Biochemist: A histidine sits amid the helical part of this site, near a phenylalanine and a short strand. The target is a RidA family protein from Actinomycetes, and the binder is a nanobody, numbered sequentially along its chain.

Target: MIQSISGQTAMSKEGKHEHNGDVAAQLALSIDNIEAVLAEAGMSLSNLVRLNVYTTDVDLLFQHHGVLAGRLGAAGVSPTTTMLGVMRLAIPGQMVELEGTAVA

Starting nanobody: QVQLVESGGGLVQAGASLRLSCAASGSLSTVRVIIEGWYRQAPGKQRELVAAINLLKDTLNYADSVKGRFTISRDRAKNMVYLQMNSLKPEDTAVYYCNFFYQRGRDFRYSWGQGTQVTVSS

The predicted pose of the binder on its target:
Amino acid sequence: MIQSISGQTAMSKEGKHEHNGDVAAQLALSIDNIEAVLAEAGMSLSNLVRLNVYTTDVDLLFQHHGVLAGRLGAAGVSPTTTMLGVMRLAIPGQMVELEGTAVA
Amino acid sequence: QVQLVESGGGLVQAGASLRLSCAASGSLSTVRVIIEGWYRQAPGKQRELVAAINLLKDTLNYADSVKGRFTISRDRAKNMVYLQMNSLKPEDTAVYYCNFFYQRGRDFRYSWGQGTQVTVSS
């Protein structure tokens, strides 16, 4: 089974973008939201095979890369990954967006 | 492609020191290593960064909980990364993992070792 994961951002359960100005917190919540999408499909982070990371500040993302690395390492997975700097993301205050592919 | 093997873990008493080693091997000449680091994971907790060397910026980064007690270093010629852990506390008990964040062509990849257990008794 192949699950495409649309772009996930730091959105709360109430539909509000959280953690403006804090790329580490946005990254952590974005990963939580990926995990939630996967759980609805009966999967977990361990099923990730591909990850795309979009950010408005590559240097700042690299400084906080340990947030992503720690979550992937705990799940025992090393998806192929593209990381790109972009001019702007769609939601005001958004600094990171994750999309990907999982396989079970 | 990049293989990492940790060593140097063990059981020690609070206040003791340990030195962890990470041996890197494999296709090191064909990748650009960006960050070399140590992470740890205690039971029931998330894996957390302990210390890292950013090779692009030539900077070191430490978790607040280990600053002043732990030192990360590397031996470029031997492809080794070390974590000197002084004044160990029971809260430092965890499996410690070596991690390389690197670029192969256009792909960014992480490599992890299998981990080494550090247990600090009170």

How do they meet?

Structural biologist: These structures and outcomes all come from computation, not from experiment. The nanobody's CDR1, CDR3 and framework cover the target's helical stretch from Phe62 to Gly73, including that histidine, His65. CDR3 also reaches the target's strand at Thr81 and Met83, while CDR2 meets its Asp59.

Biochemist: In the first trial, how does Tyr110 to Phe, in CDR3, compare with the starting design in affinity?

Structural biologist: It is predicted to match it closely. Tyrosine lies against the target's Ala69 and Leu72, and phenylalanine against Leu72 and Gly73. The hydroxyl has no target partner here, which may explain the indifference. The start remains the working design.

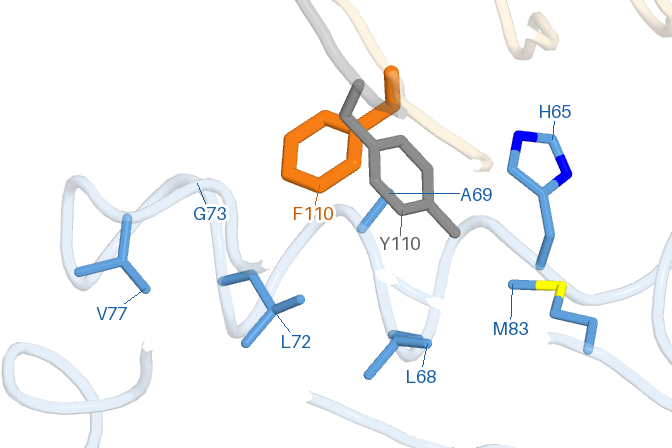
Tyr110 to Phe near the target's Ala69, Leu72 and Gly73, with the old side chain gray, the new one orange and target residues blue. Here and below, any dashes link polar atoms that lie close in one sampled model; only those that persist from model to model count as bonds in the text.

Biochemist: Does Lys57 to Gly, in CDR2, improve recognition?

Structural biologist: No, predicted recognition worsens sharply. The lysine forms a salt bridge with the target's Asp59, and without it no reliable complex emerges. This design seems to depend on that charge pair, so lysine stays.

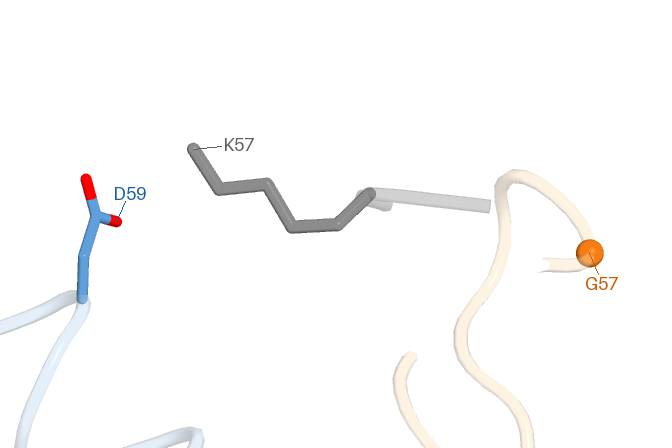
Lys57 to Gly, laid onto the earlier design's pose, beside the target's Asp59.

Biochemist: How does Ile35 to Glu in CDR1, with Leu55 to Asn in CDR2, stack up?

Structural biologist: Ahead in predicted binding, and it becomes the working design. Isoleucine only rests against the target's His65, whereas glutamate also hydrogen-bonds to it. The binder's Tyr110 now bonds to that histidine's side chain and backbone, and its Arg109 to the target's Ser78. Neither residue at 55 makes steady contact. Glutamate is the likelier cause, but the mutations are not separated.

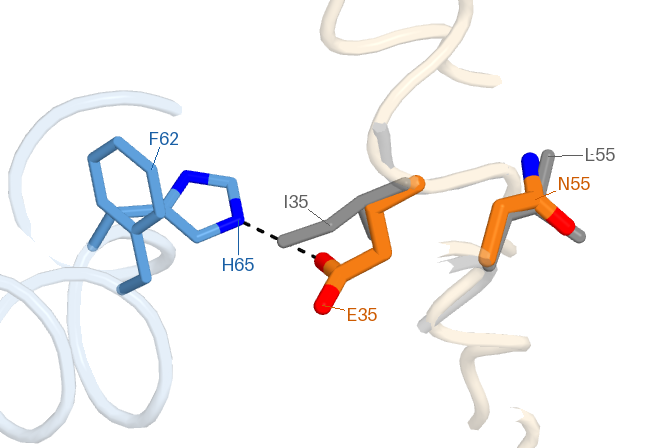
Ile35 to Glu and Leu55 to Asn, with the target's Phe62 and His65.

Biochemist: Would Glu35 to Gln make the binder better?

Structural biologist: Probably not; it looks far worse in the prediction. Glutamate's bond to the target's His65 gives way to an uncertain pose. Glutamine is similar in size but neutral, suggesting that a polar group here does best with a negative charge.

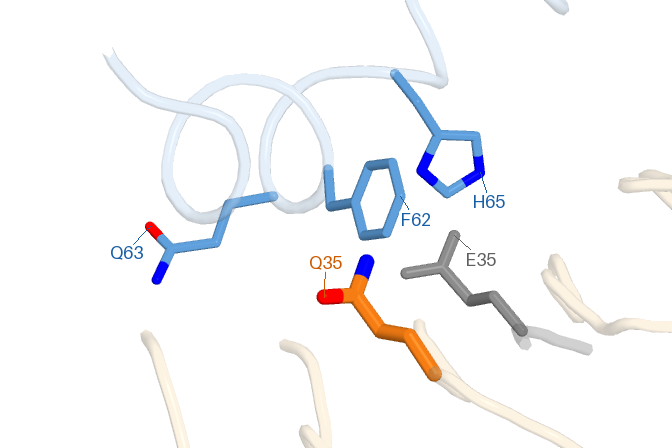
Glu35 to Gln beside the target's Phe62, Gln63 and His65.

Biochemist: How does Phe101 to Met, in CDR3, compare in affinity?

Structural biologist: It is predicted to fall short of the working design. Both side chains touch the target's Phe62, His65 and Met83, but the bonds from the binder's Arg109 to Ser78 and Tyr110 to the His65 backbone disappear. A rigid ring may brace the loop better than a flexible chain.

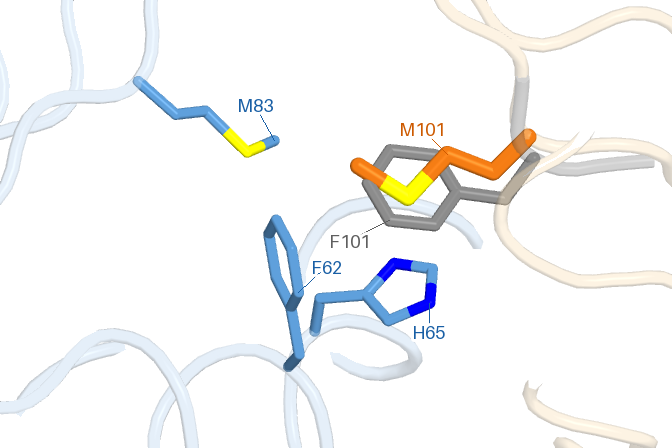
Phe101 to Met among the target's Phe62, His65 and Met83.

Biochemist: Does Phe101 to Asn improve recognition?

Structural biologist: No, it is expected to worsen greatly, and the binder has no dependable placement. A small polar amide is presumably a poor replacement for a ring nestled against the target's Phe62, His65 and Met83.

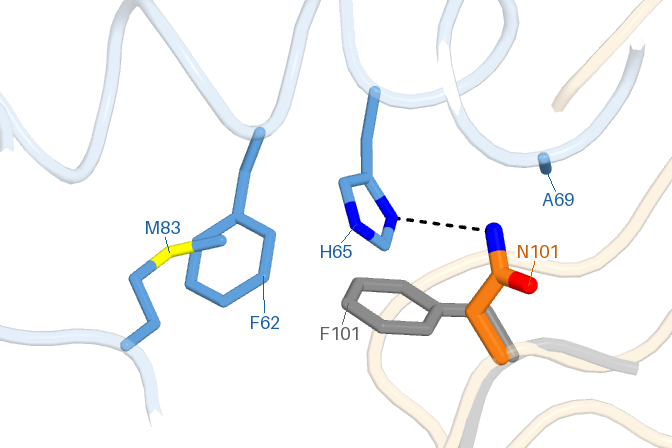
Phe101 to Asn near the target's Phe62, His65 and Met83.

Biochemist: How does Arg109 to Ser with Tyr110 to Ile, both in CDR3, stack up?

Structural biologist: Far behind in predicted binding, with no trustworthy pose. Arginine reaches the target's Ser78 and Thr80, while tyrosine bonds to His65 and covers Ala69 and Leu72. Serine is much shorter and isoleucine lacks the hydroxyl, so either could be responsible.

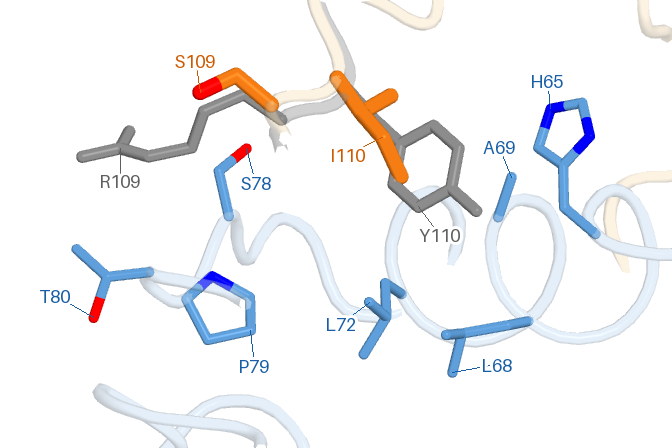
Arg109 to Ser and Tyr110 to Ile, with the target's His65, Leu72, Ser78 and Thr80.

Biochemist: Would Leu56 to Met in CDR2, with Tyr110 to His, make it better?

Structural biologist: Probably not; the prediction is much worse. Leucine touches the target's Phe62, but methionine finds no steady partner. Histidine at 110 keeps only Ala69, giving up His65 and Leu72, perhaps for lack of reach. Framework contacts also go, from Tyr39 to the target's Ala69 and Arg47 to its Gly70. Neither mutation can be singled out.

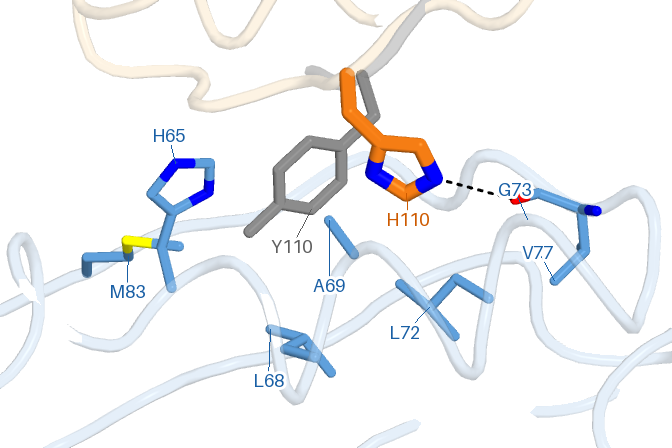
Tyr110 to His near the target's His65, Ala69 and Leu72.

Biochemist: How does Asp107 to Trp with Phe108 to Tyr, in CDR3, compare in affinity?

Structural biologist: It falls far short in the prediction, and its pose is unresolved. Asp107 touches the target's Thr80 and bonds to the Thr81 backbone. Phe108 pairs backbone to backbone with Thr81 and rests against Phe62 and Met83. Either the bulky indole or the added hydroxyl might disturb this close fit along the strand.

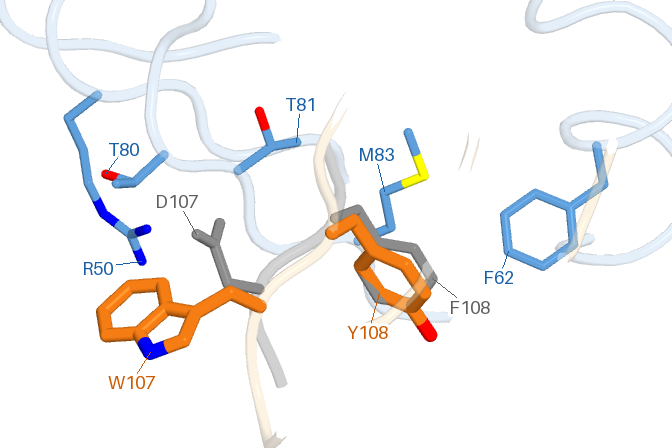
Asp107 to Trp and Phe108 to Tyr, with the target's Phe62, Thr80, Thr81 and Met83.

Biochemist: Does Phe101 to Tyr improve recognition?

Structural biologist: No, computed recognition worsens drastically, leaving no credible complex. The ring survives, so the space beside the target's Phe62, His65 and Met83 probably has no room or partner for a hydroxyl.

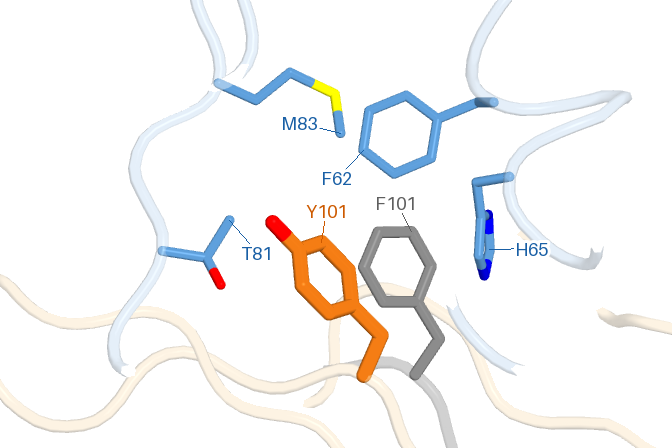
Phe101 to Tyr near the target's Phe62, His65 and Met83.

Biochemist: How does Glu35 to Tyr stack up?

Structural biologist: Far behind, by prediction. Tyrosine touches the target's Phe62 and His65 and bonds to the backbone of Phe62 and Gln63, but the bond to His65 goes. The binder's Tyr39 gains the target's Gly70, while Asp107 and Arg109 lose their hold on Thr80, Thr81 and Ser78. The larger ring apparently finds its contacts at CDR3's expense.

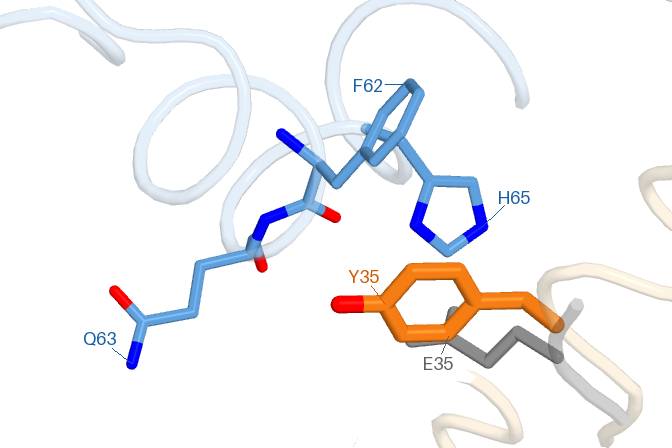
Glu35 to Tyr beside the target's Phe62, Gln63 and His65.

Biochemist: Would Tyr110 to Leu make the binder better?

Structural biologist: Probably not; it is modelled as worse. Leucine keeps the target's Ala69 and Leu72, and its backbone bonds to Ser78, but all contact with His65 is lost. Tyrosine's hydroxyl, dispensable at the start, seems useful now that it reaches the histidine.

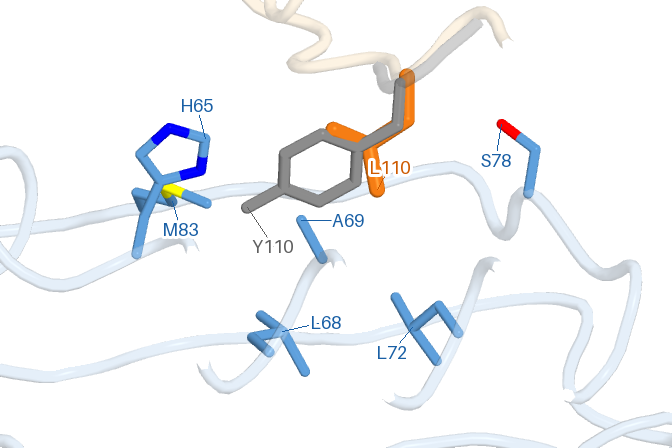
Tyr110 to Leu near the target's His65, Ala69, Leu72 and Ser78.

Biochemist: How does Lys57 to Gly compare in affinity on the current working design?

Structural biologist: It is predicted to outperform it, and we carry it forward. Lysine now only grazes the target's Asp59 and Gln63, so there is no salt bridge to lose. Glycine makes no steady contact, while the binder's Tyr110 gains the target's Leu68. Perhaps the stronger hold around His65 makes lysine unnecessary, though that leaves the gain itself unclear. The same mutation can fare oppositely in different backgrounds.

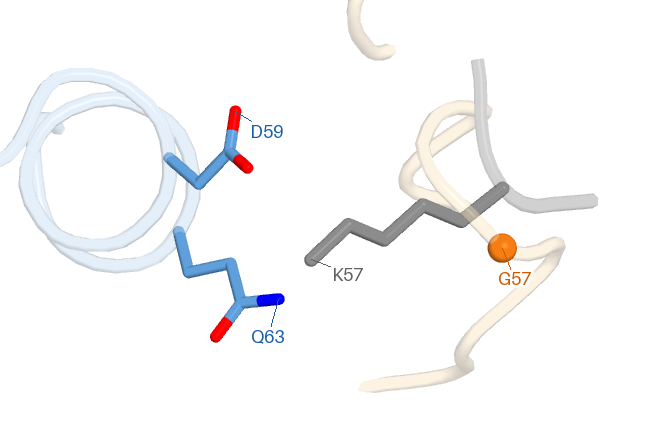
Lys57 to Gly beside the target's Asp59 and Gln63.

Biochemist: Does Phe101 to Leu with Tyr110 to Val improve recognition?

Structural biologist: No, predicted recognition worsens severely, with no convincing pose. Both rings flank the target's His65, with Phe101 extending to Phe62 and Met83, and Tyr110 to Leu68, Ala69 and Leu72. Smaller aliphatic groups probably cannot fill that space, though their separate effects are unknown.

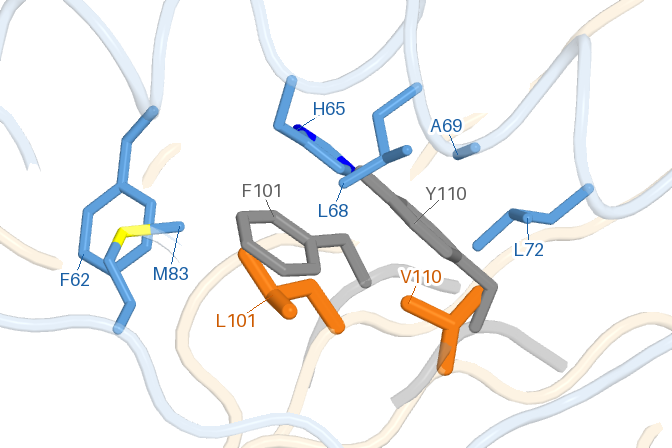
Phe101 to Leu and Tyr110 to Val around the target's Phe62, His65, Leu72 and Met83.

Biochemist: How does Asn99 to Ile, at the base of CDR3, stack up?

Structural biologist: Far behind in computed binding. Either residue only brushes the target's Ala69. The binder's Arg47 loses the target's Gly70, while the Tyr110 backbone gains a bond to Ser78. These small shifts don't explain so large a drop.

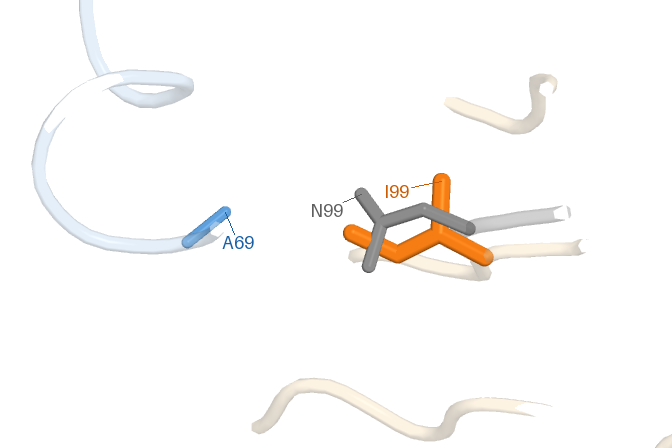
Asn99 to Ile near the target's Ala69.

Biochemist: Would Arg109 to Lys make the binder better?

Structural biologist: Probably, yes, according to the prediction, and it becomes the working design. Arginine bonds to the side chain and backbone of the target's Ser78, while lysine keeps just the side-chain bond. The positive charge is preserved, but the contacts don't account for the improvement.

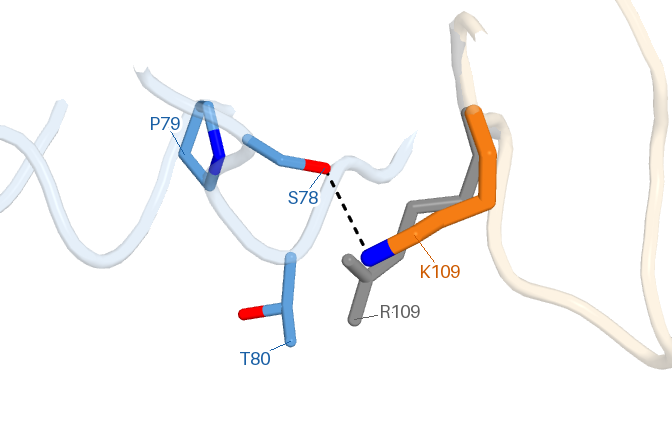
Arg109 to Lys beside the target's Ser78, Pro79 and Thr80.

Biochemist: How does Ile34 to Leu in CDR1, with Lys109 to Leu, compare in affinity?

Structural biologist: It is expected to fall far short. Position 34 loses the target's Phe62, and position 109 trades its Ser78 bond for contact with Thr80. The binder's Asn54, Asp107 and Tyr110 let go of the target's Phe62, Thr81 and Leu68, respectively. New bonds, including a salt bridge from Asp107 to the target's Arg50, evidently don't compensate. Either mutation could drive this rearrangement.

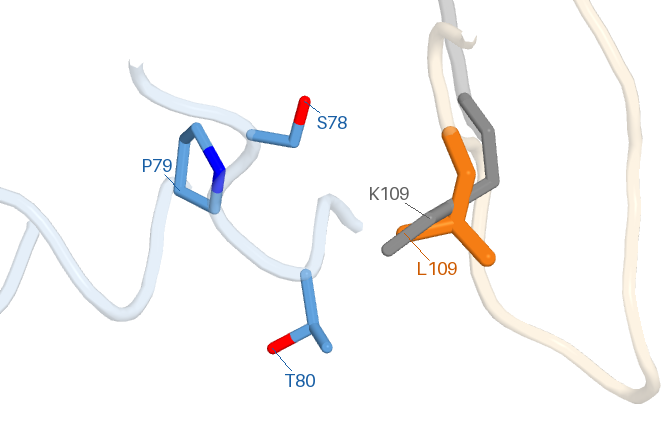
Lys109 to Leu beside the target's Ser78, Pro79 and Thr80.

Biochemist: Does Arg32 to Phe in CDR1, with Asn99 to Tyr, improve recognition?

Structural biologist: No, modelled recognition is much worse, and the binder's position is uncertain. The original residues only skim the target's Phe62 and Ala69, respectively, so lost contacts explain little. Given the isoleucine result, Asn99 may support the loop's shape, but this pair cannot establish that.

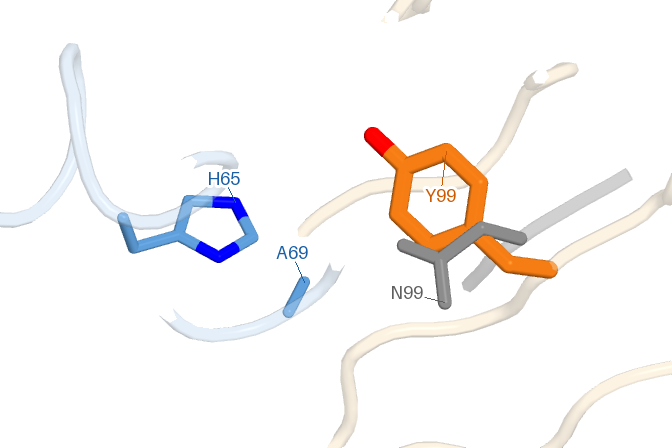
Asn99 to Tyr near the target's His65 and Ala69.

Biochemist: Which design comes out best overall?

Structural biologist: The one combining Ile35 to Glu, Leu55 to Asn, Lys57 to Gly and Arg109 to Lys. Its predicted binding is far better than the start's, with a confidently modelled interface.

Final nanobody: QVQLVESGGGLVQAGASLRLSCAASGSLSTVRVIEEGWYRQAPGKQRELVAAINNLGDTLNYADSVKGRFTISRDRAKNMVYLQMNSLKPEDTAVYYCNFFYQRGRDFKYSWGQGTQVTVSS

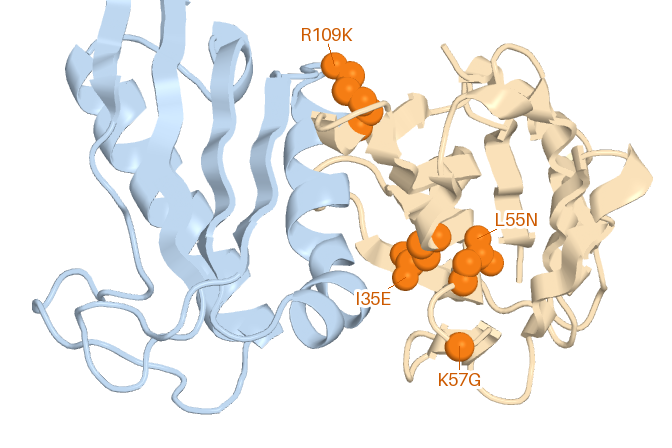
The final complex, with the target pale blue, the binder pale orange and side chains that differ from the start as orange spheres.

Biochemist: What does this target want from a binder?

Structural biologist: The predictions favor surrounding its His65 with an acid at binder position 35, a plain phenyl ring at 101 and a tyrosine at 110, which bonds to the histidine while covering Leu68, Ala69 and Leu72. The target's Phe62 takes hydrophobic contact from Ile34, Leu56, Phe101 and Phe108, and a backbone bond from Asn54. The binder's Asp107 and Phe108 hold the strand at Thr81, and lysine at 109 suits the target's Ser78. Framework residues Tyr39, Arg47 and Trp112 cover the helix's small glycines and alanines.

They disfavor glutamine or tyrosine at 35, polar or flexible replacements at 101, smaller aliphatic groups at 110 and greater bulk at 99, despite its slight contact. At 57, they favor keeping lysine while it forms its salt bridge, and glycine once that bridge has faded.